# Designing a minibinder against ribosomal protein bL12

The target is large ribosomal subunit protein bL12 from the Terrabacteria group.

Target sequence: MTKEQIIEAVKNMTVLELNELVKAIEEEFGVTAAAPVVVAGGAAAGAEAAAEKTEFDVILADAGAQKIKVIKVVREITGLGLKEAKDLVDNTPKPIKEGIAKEEAEEIKAALEEAGAKVEIK

Starting binder sequence: SMSKREAIRLLTEMLQFLAQEVKDVEDPALRRIMDRAFDEGMEILEEVEAEYNEEVRRKTRRFRRRHRGVFGLKAAEQ

This is the structural model for those sequences.
Amino acid sequence: MTKEQIIEAVKNMTVLELNELVKAIEEEFGVTAAAPVVVAGGAAAGAEAAAEKTEFDVILADAGAQKIKVIKVVREITGLGLKEAKDLVDNTPKPIKEGIAKEEAEEIKAALEEAGAKVEIK
Amino acid sequence: SMSKREAIRLLTEMLQFLAQEVKDVEDPALRRIMDRAFDEGMEILEEVEAEYNEEVRRKTRRFRRRHRGVFGLKAAEQ
Repeated sequence: MTKEQIIEAVKNMTVLELNELVKAIEEEFGVTAAAPVVVAGGAAAGAEAAAEKTEFDVILADAGAQKIKVIKVVREITGLGLKEAKDLVDNTPKPIKEGIAKEEAEEIKAALEEAGAKVEIK
Repeated sequence: SMSKREAIRLLTEMLQFLAQEVKDVEDPALRRIMDRAFDEGMEILEEVEAEYNEEVRRKTRRFRRRHRGVFGLKAAEQ
């Protein structure tokens, strides 16, 4: 079966069937989706120098070659739906976060660059 | 059964397809299910990739250990 035949089959699947496909792959390799990831979103963003620029914007300048990995990171950062995150990644350059602390902006930049994206902090 | 490398390739293609196809879905309930499927699929892909990469690192360490006199100082390139 060619890739094109697989793509046509997936196009005709319901969302429930897509979920079953993901589960089947998970079972074949003996891996599971991790337990719900407890995101340590309560990072102490406390201390910043009052004399410096205190708010930064993270711009996704280019998504690179691995768009699905960039989409995943964008969804984690922004909480956007898959469609909205895909649109953002497809229409770079775009801001993905605005008005955040420098340390947070650098963490986001690092995560996106690990996924292969080009990122600017302004 | 499928190798880890082949599973990585297939999962990647399926997730790319899912992300592309969601753009044409207007039903909000269906979109939310597709969002979840993408997130779960990405988690599985990352786990399979991590296992594959660790397998490669173990094989590389065993190779280097067996060929210490040749490999440990980049002997293959020296």

All structures and effects described here come from computational prediction, and real binding may differ.

## S1H, S3T and E21G

Binder S1 and S3 graze target E28 and F29, while binder E21 makes no lasting contact. What do S1H, S3T and E21G do?

The mutant is predicted to bind much more weakly than the starting design, which remains the baseline. The model cannot place it reliably, perhaps because glycine loosens the binder's first helix.

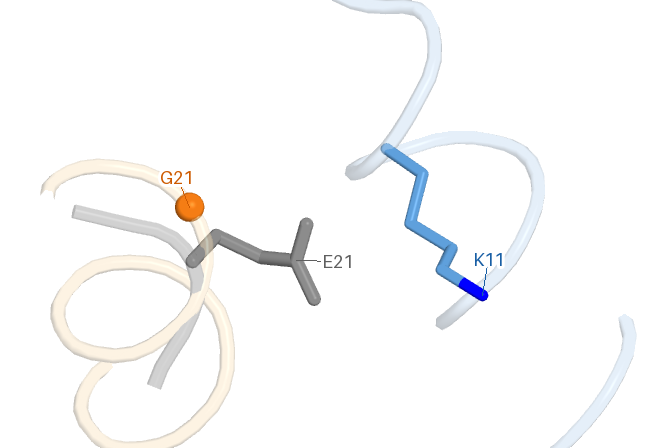
E21G is shown with target K11, with the old side chain in gray, the new in orange and target residues in blue. In every panel, a dashed line is a polar contact in that particular model; the text goes by what most predictions agree on, which may be fewer bonds.

## M14W, Q20R, K23L and T60V

Binder M14 rests on target L21, Q20 brushes target K86, K23 sits near that same positive charge, and T60 has no steady partner. How do M14W, Q20R, K23L and T60V fare?

They are expected to enhance affinity, and this mutant becomes the baseline. In a shifted pose, W14 meets target T14, E17 and L18, while binder F17 leaves target V10. R20 still brushes target K86, and L23 lies against it while forming a backbone hydrogen bond with target K83. Relief of lysine–lysine repulsion may help, though no substitution is tested alone.

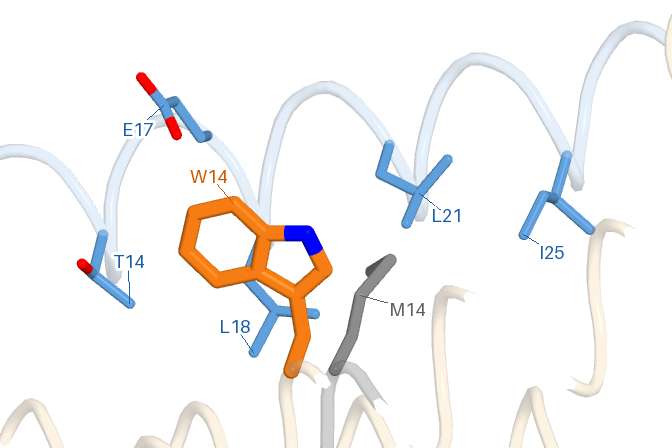
M14W is shown with target T14, E17, L18, L21 and I25.

## T12V, A19E, F38D and M42E

Binder T12, F38 and M42 all touch target I68. F38 also covers target I71, K72 and L82, M42 reaches target K69 and K72, and A19 skims target I71, L82 and K86. What follows from T12V, A19E, F38D and M42E?

The combination is computed to be highly unfavorable and is dropped. No dependable pose emerges, probably because burying carboxylates against a hydrophobic patch costs them their water.

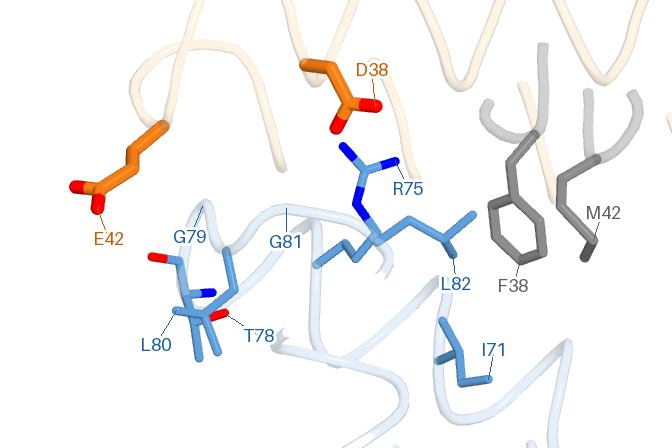
F38D and M42E are shown with target I71, R75 and L82.

## F17Q, E21R, M42E and E49L

Binder M42 lies across target I68, K69 and K72, E49 pairs with target K69, and F17 and E21 lack stable contacts. What about F17Q, E21R, M42E and E49L?

Predicted binding is far weaker, with no clear docking position, so the baseline stays. Losing both methionine packing and a salt bridge around target K69 is a plausible cause.

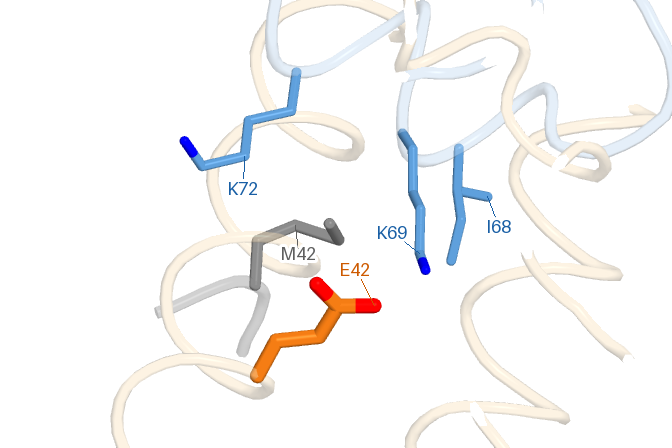
M42E is shown with target I68, K69 and K72.

## S1R, D35N, E47Q and E51D

Binder D35 forms a salt bridge with target R75, touches target G81 and hydrogen-bonds to the backbone of target L82. S1, E47 and E51 only graze the target. How does the binder respond to S1R, D35N, E47Q and E51D?

Expected affinity falls sharply, and the mutant is set aside without a trustworthy pose. D35N is the likeliest culprit, since asparagine keeps aspartate's shape but lacks the charge that pairs with arginine.

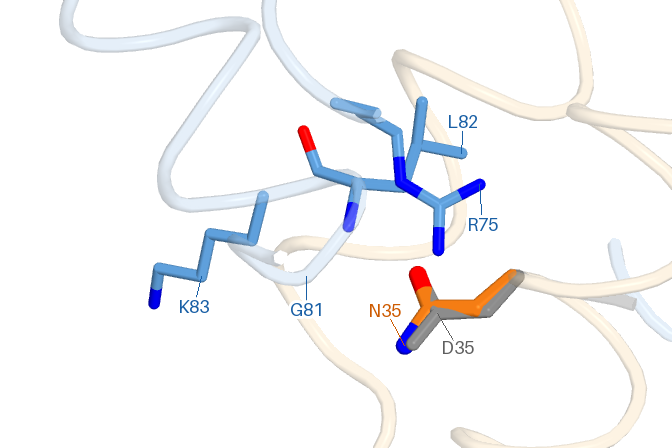
D35N is shown with target R75, G81, L82 and K83.

## F17R, L23K, V48A and E51D

Binder L23 contacts target K83 and K86, V48 and E51 touch the target lightly, and F17 has no steady contact. Where do F17R, L23K, V48A and E51D lead?

They are computed to be strongly unfavorable and are not kept. The complex becomes uncertain, possibly because L23K puts a positive charge back beside target K86.

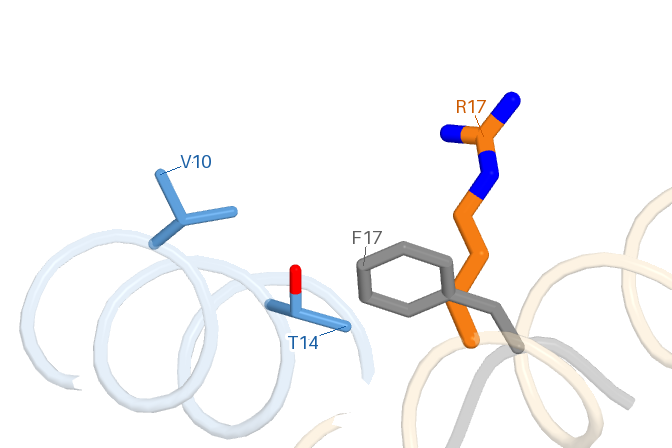
F17R is shown with target V10 and T14.

## L10P and Q16D

Binder L10 skims target L21, and Q16 leans on target I68. What is the effect of L10P and Q16D?

The pair is expected to reduce affinity greatly, leaving no credible pose, and is discarded. Proline tends to break helices, and a short, charged aspartate is probably a poor neighbor for isoleucine.

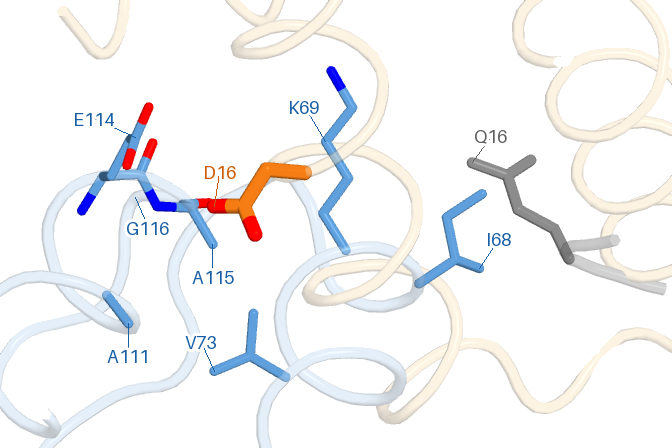
Q16D is shown with target I68, K69 and V73.

## E21W and D27K

Neither binder E21, in the first helix, nor D27, in the following loop, holds a target contact. Do E21W and D27K matter?

The mutant is predicted to bind far more weakly, so the baseline holds. Its placement is unresolved, and the earlier contacts do not explain why.

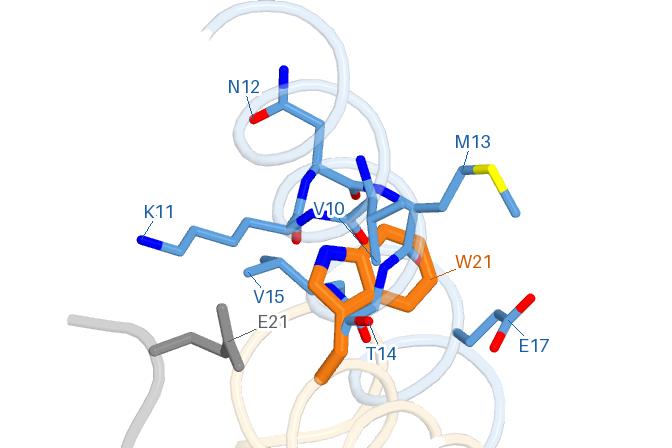
E21W is shown with target residues V10 through V15 and E17.

## A7Q, F38M and E51R

Binder A7 touches target I25, F38 sits among target I68, I71, K72 and L82, and E51 brushes target F29 and V31. What comes of A7Q, F38M and E51R?

A large loss of affinity is predicted, with no settled pose, and none is carried forward. Flexible methionine may cover the hydrophobic patch less well than a flat ring.

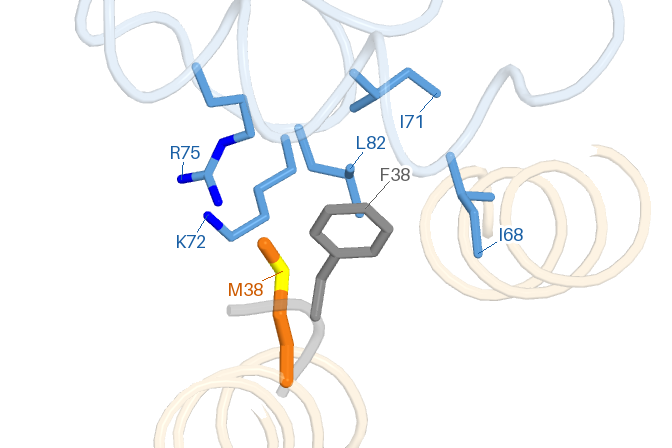
F38M is shown with target I68, I71, K72, R75 and L82.

## L18N, F38L, E47R and E51P

Binder L18 grazes target L82 at the edge of the patch that F38 covers, while E47 and E51 lightly touch target V31. How do L18N, F38L, E47R and E51P play out?

This set is computed to be very unfavorable and is rejected. The model finds no convincing arrangement. A smaller residue at 38 and a polar one at 18 may leave the patch poorly covered.

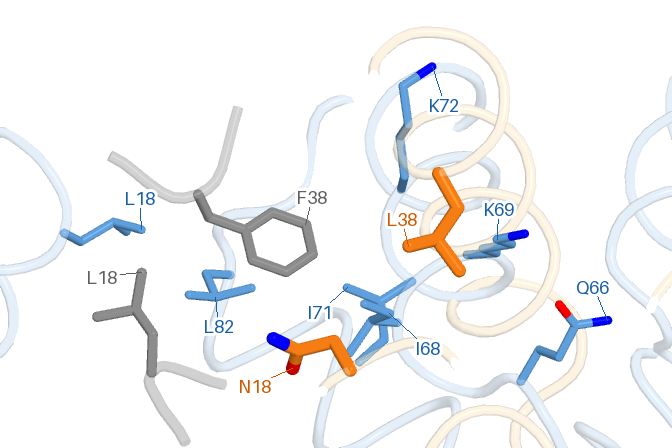
F38L and L18N are shown with target I68, I71, K72 and L82.

## E13A and F17R

Binder E13 and F17 lie in the first helix with no persistent target partners. What happens with E13A and F17R?

The mutant is predicted to bind more tightly and takes over as the baseline. Neither new side chain makes a steady contact, so the interface offers no explanation. F17R also appeared with L23K, which suggests it was not the main problem there.

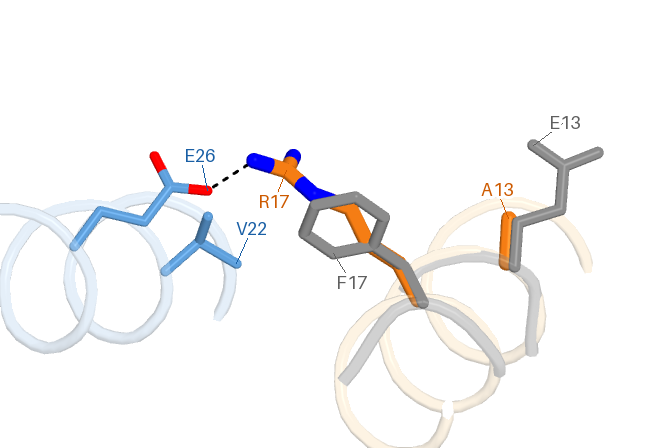
F17R and E13A are shown with target V22 and E26.

## V48A, E51D and F71M

Binder V48, E51 and F71 make no regular target contact in the current baseline. What do V48A, E51D and F71M bring?

Affinity is expected to rise, and all three join the baseline. They still lack steady contacts, but the pose shifts: binder L18 settles on target L82, and binder W14 leaves target L18. The benefit is presumably indirect. Keeping V48A and E51D here also adds to the suspicion that L23K harmed their earlier combination.

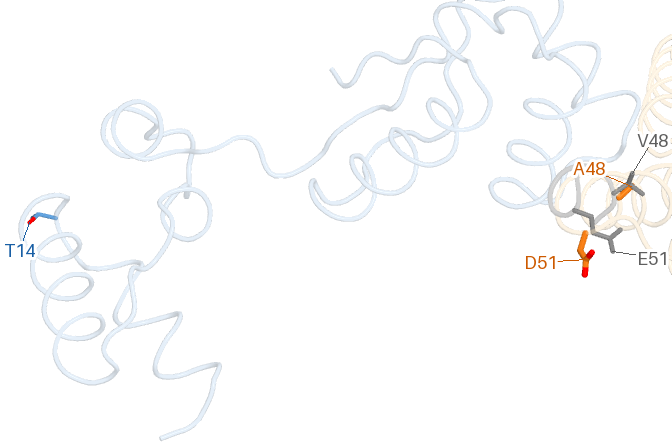
V48A and E51D are shown with target T14.

## L18Y, R20S, V22L and F38Y

Binder L18, V22 and F38 cluster around target L82, and R20 skims target K86. What results from L18Y, R20S, V22L and F38Y?

Much weaker binding is predicted, with no reliable pose, and the baseline stands. Enlarging three side chains around one leucine may crowd the interface, and the tyrosines add hydroxyls that need partners.

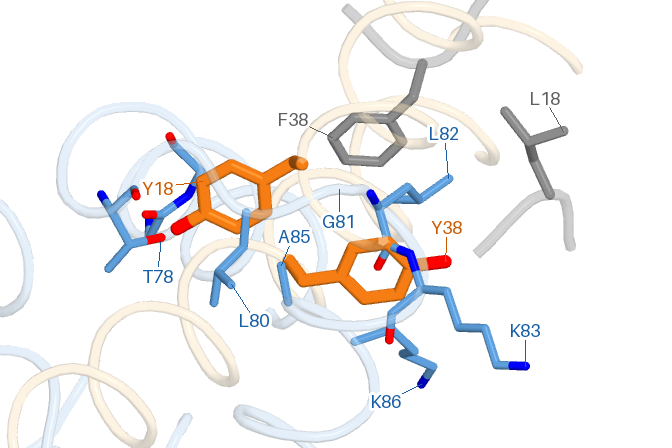
F38Y and L18Y are shown with target R75, L82, K83 and K86.

## Q16M, A19S, L23Y and R31E

Binder Q16 touches target I68, and A19 and L23 meet target K86. R31 lies against target K83, despite their like charges, and pairs with target E84. How does a mutant with Q16M, A19S, L23Y and R31E behave?

It is computed to be markedly unfavorable and goes no further. Its position on the target is unclear. R31E could turn attraction to target E84 into repulsion, but the changes beside target K86 may matter as much.

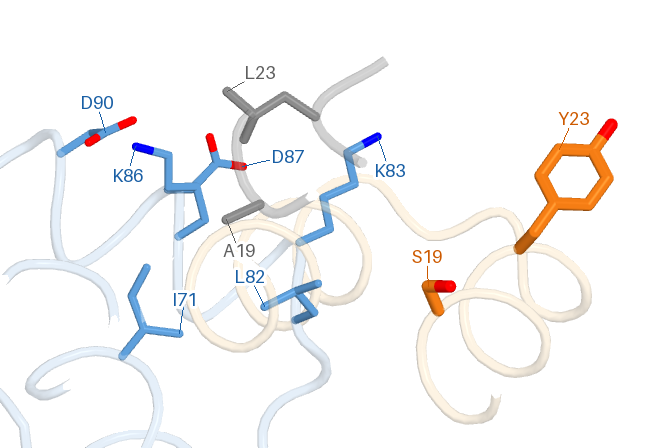
L23Y and A19S are shown with target K83, K86, D87 and D90.

## A19V, L23N and R31I

Binder A19 and L23 rest on target K86, and L23 and R31 engage target K83. What do A19V, L23N and R31I change?

They are expected to reduce affinity substantially and are not adopted. V19 adds contact with target I71, N23 keeps target K86, and the backbone hydrogen bond to target K83 passes to binder V25. I31 loses the salt bridge to target E84. As the pose shifts, binder L18 leaves target L82 and D35 trades packing on target G81 for L82. Valine's bulk may displace the helix.

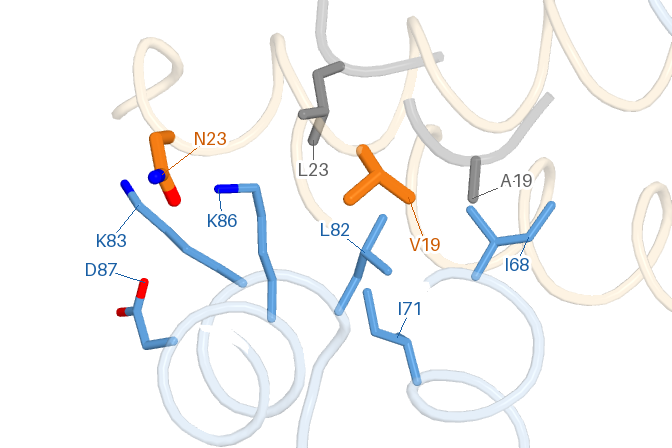
A19V and L23N are shown with target I71, L82, K83 and K86.

## R20S and L45A

Binder R20 and L45 make only glancing contact with target K86 and I68, respectively. What do R20S and L45A do?

Predicted affinity drops steeply, no pose is well supported, and the baseline is retained. Such light contacts explain little, though L45 might help hold the binder's helices together.

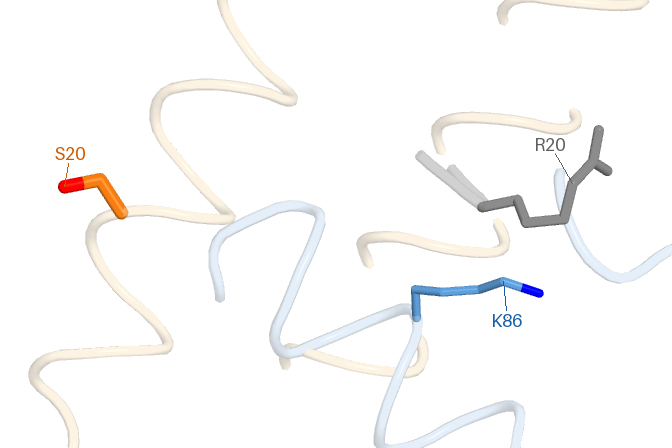
R20S is shown with target K86.

## A19N and R20F

Binder A19 sits against target K86, which R20 just reaches. What is the result of A19N and R20F?

The mutant is predicted to bind much more weakly and is passed over. It has no well-defined pose, perhaps because asparagine is larger than alanine and less suited to a helix.

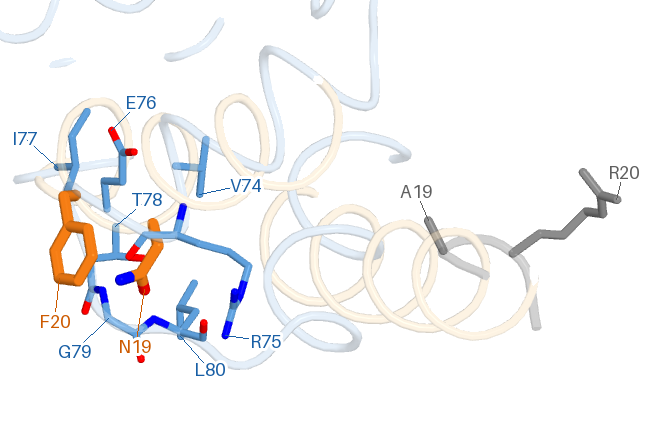
A19N and R20F are shown with target residues V74 through L80.

## W14M, L23E, R31Q and H67F

Binder L23 contacts target K83 and K86, R31 pairs with target E84, and W14 and H67 have no steady partners. How do W14M, L23E, R31Q and H67F compare with the baseline?

Expected affinity is essentially unchanged, so the baseline stays. E23 keeps the contacts of L23 and gains a salt bridge to target K86, but sits near negative target D90. Q31 loses the pairing with target E84, binder L18 leaves target L82, and binder V25 gains a backbone hydrogen bond to target K83. These gains and losses may cancel.

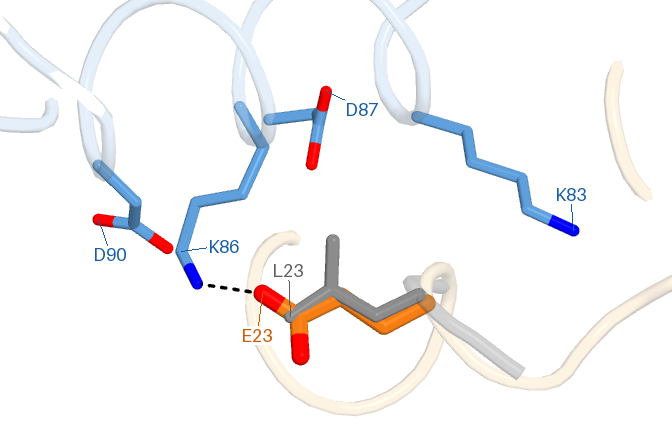
L23E is shown with target K83, K86, D87 and D90.

## A19L, L23E, R31M and A48V

Binder A19 and L23 touch target K86, R31 contacts target K83 and E84, and A48 has no lasting contact. What follows from A19L, L23E, R31M and A48V?

The combination is computed to be strongly unfavorable and is left behind. L19 reaches target I71, L82 and K86, E23 again pairs with target K86 near D90, and M31 keeps only target K83. The pose shifts, with binder D35 losing target G81 and V25 hydrogen-bonding to target K83. Since the previous mutant tolerated L23E and the loss of R31, suspicion falls on crowding by L19 or on reversing V48A.

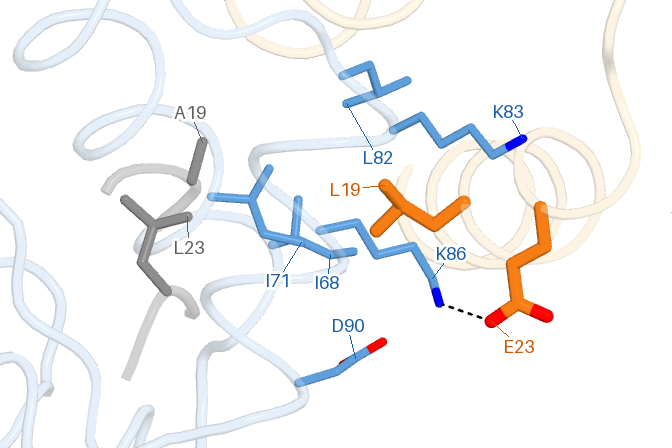
L23E and A19L are shown with target I71, L82, K83, K86 and D90.

## The overall best design

The best design carries E13A, M14W, F17R, Q20R, K23L, V48A, E51D, T60V and F71M. It is predicted to bind far more tightly than the starting design, with a confidently modelled interface.

Final binder sequence: SMSKREAIRLLTAWLQRLAREVLDVEDPALRRIMDRAFDEGMEILEEAEADYNEEVRRKVRRFRRRHRGVMGLKAAEQ

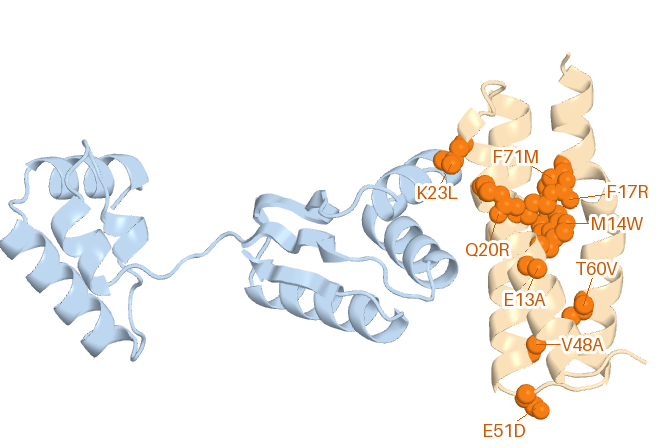
The final complex shows the target in pale blue, the binder in pale orange and the substituted side chains as orange spheres.

## What this target wants from a binder

The predictions favor a hydrophobic center over target I68, I71 and L82. Binder F38 covers it, supported by M42, L15, L18, V22 and the neutral Q16. Every mutant replacing F38 or M42 is computed to be much worse, though each carries other substitutions too.

Around that center, the models favor acidic partners for the target's positive charges: binder D35 and D39 for target R75, E46 for target K72, and E49 for target K69. D35 also hydrogen-bonds to the backbone of target L82. Binder R31 pairs with target E84, but its loss is tolerated in one combination.

Beside target K86, the predictions favor a small alanine at binder position 19, where larger residues can add contacts yet appear only in poorer mutants. Position 23 suits leucine and can accept glutamate. The changes to avoid appear to be lysine at 23, charge or extra bulk in the hydrophobic center, loss of the acidic partners, and proline or glycine within the first helix.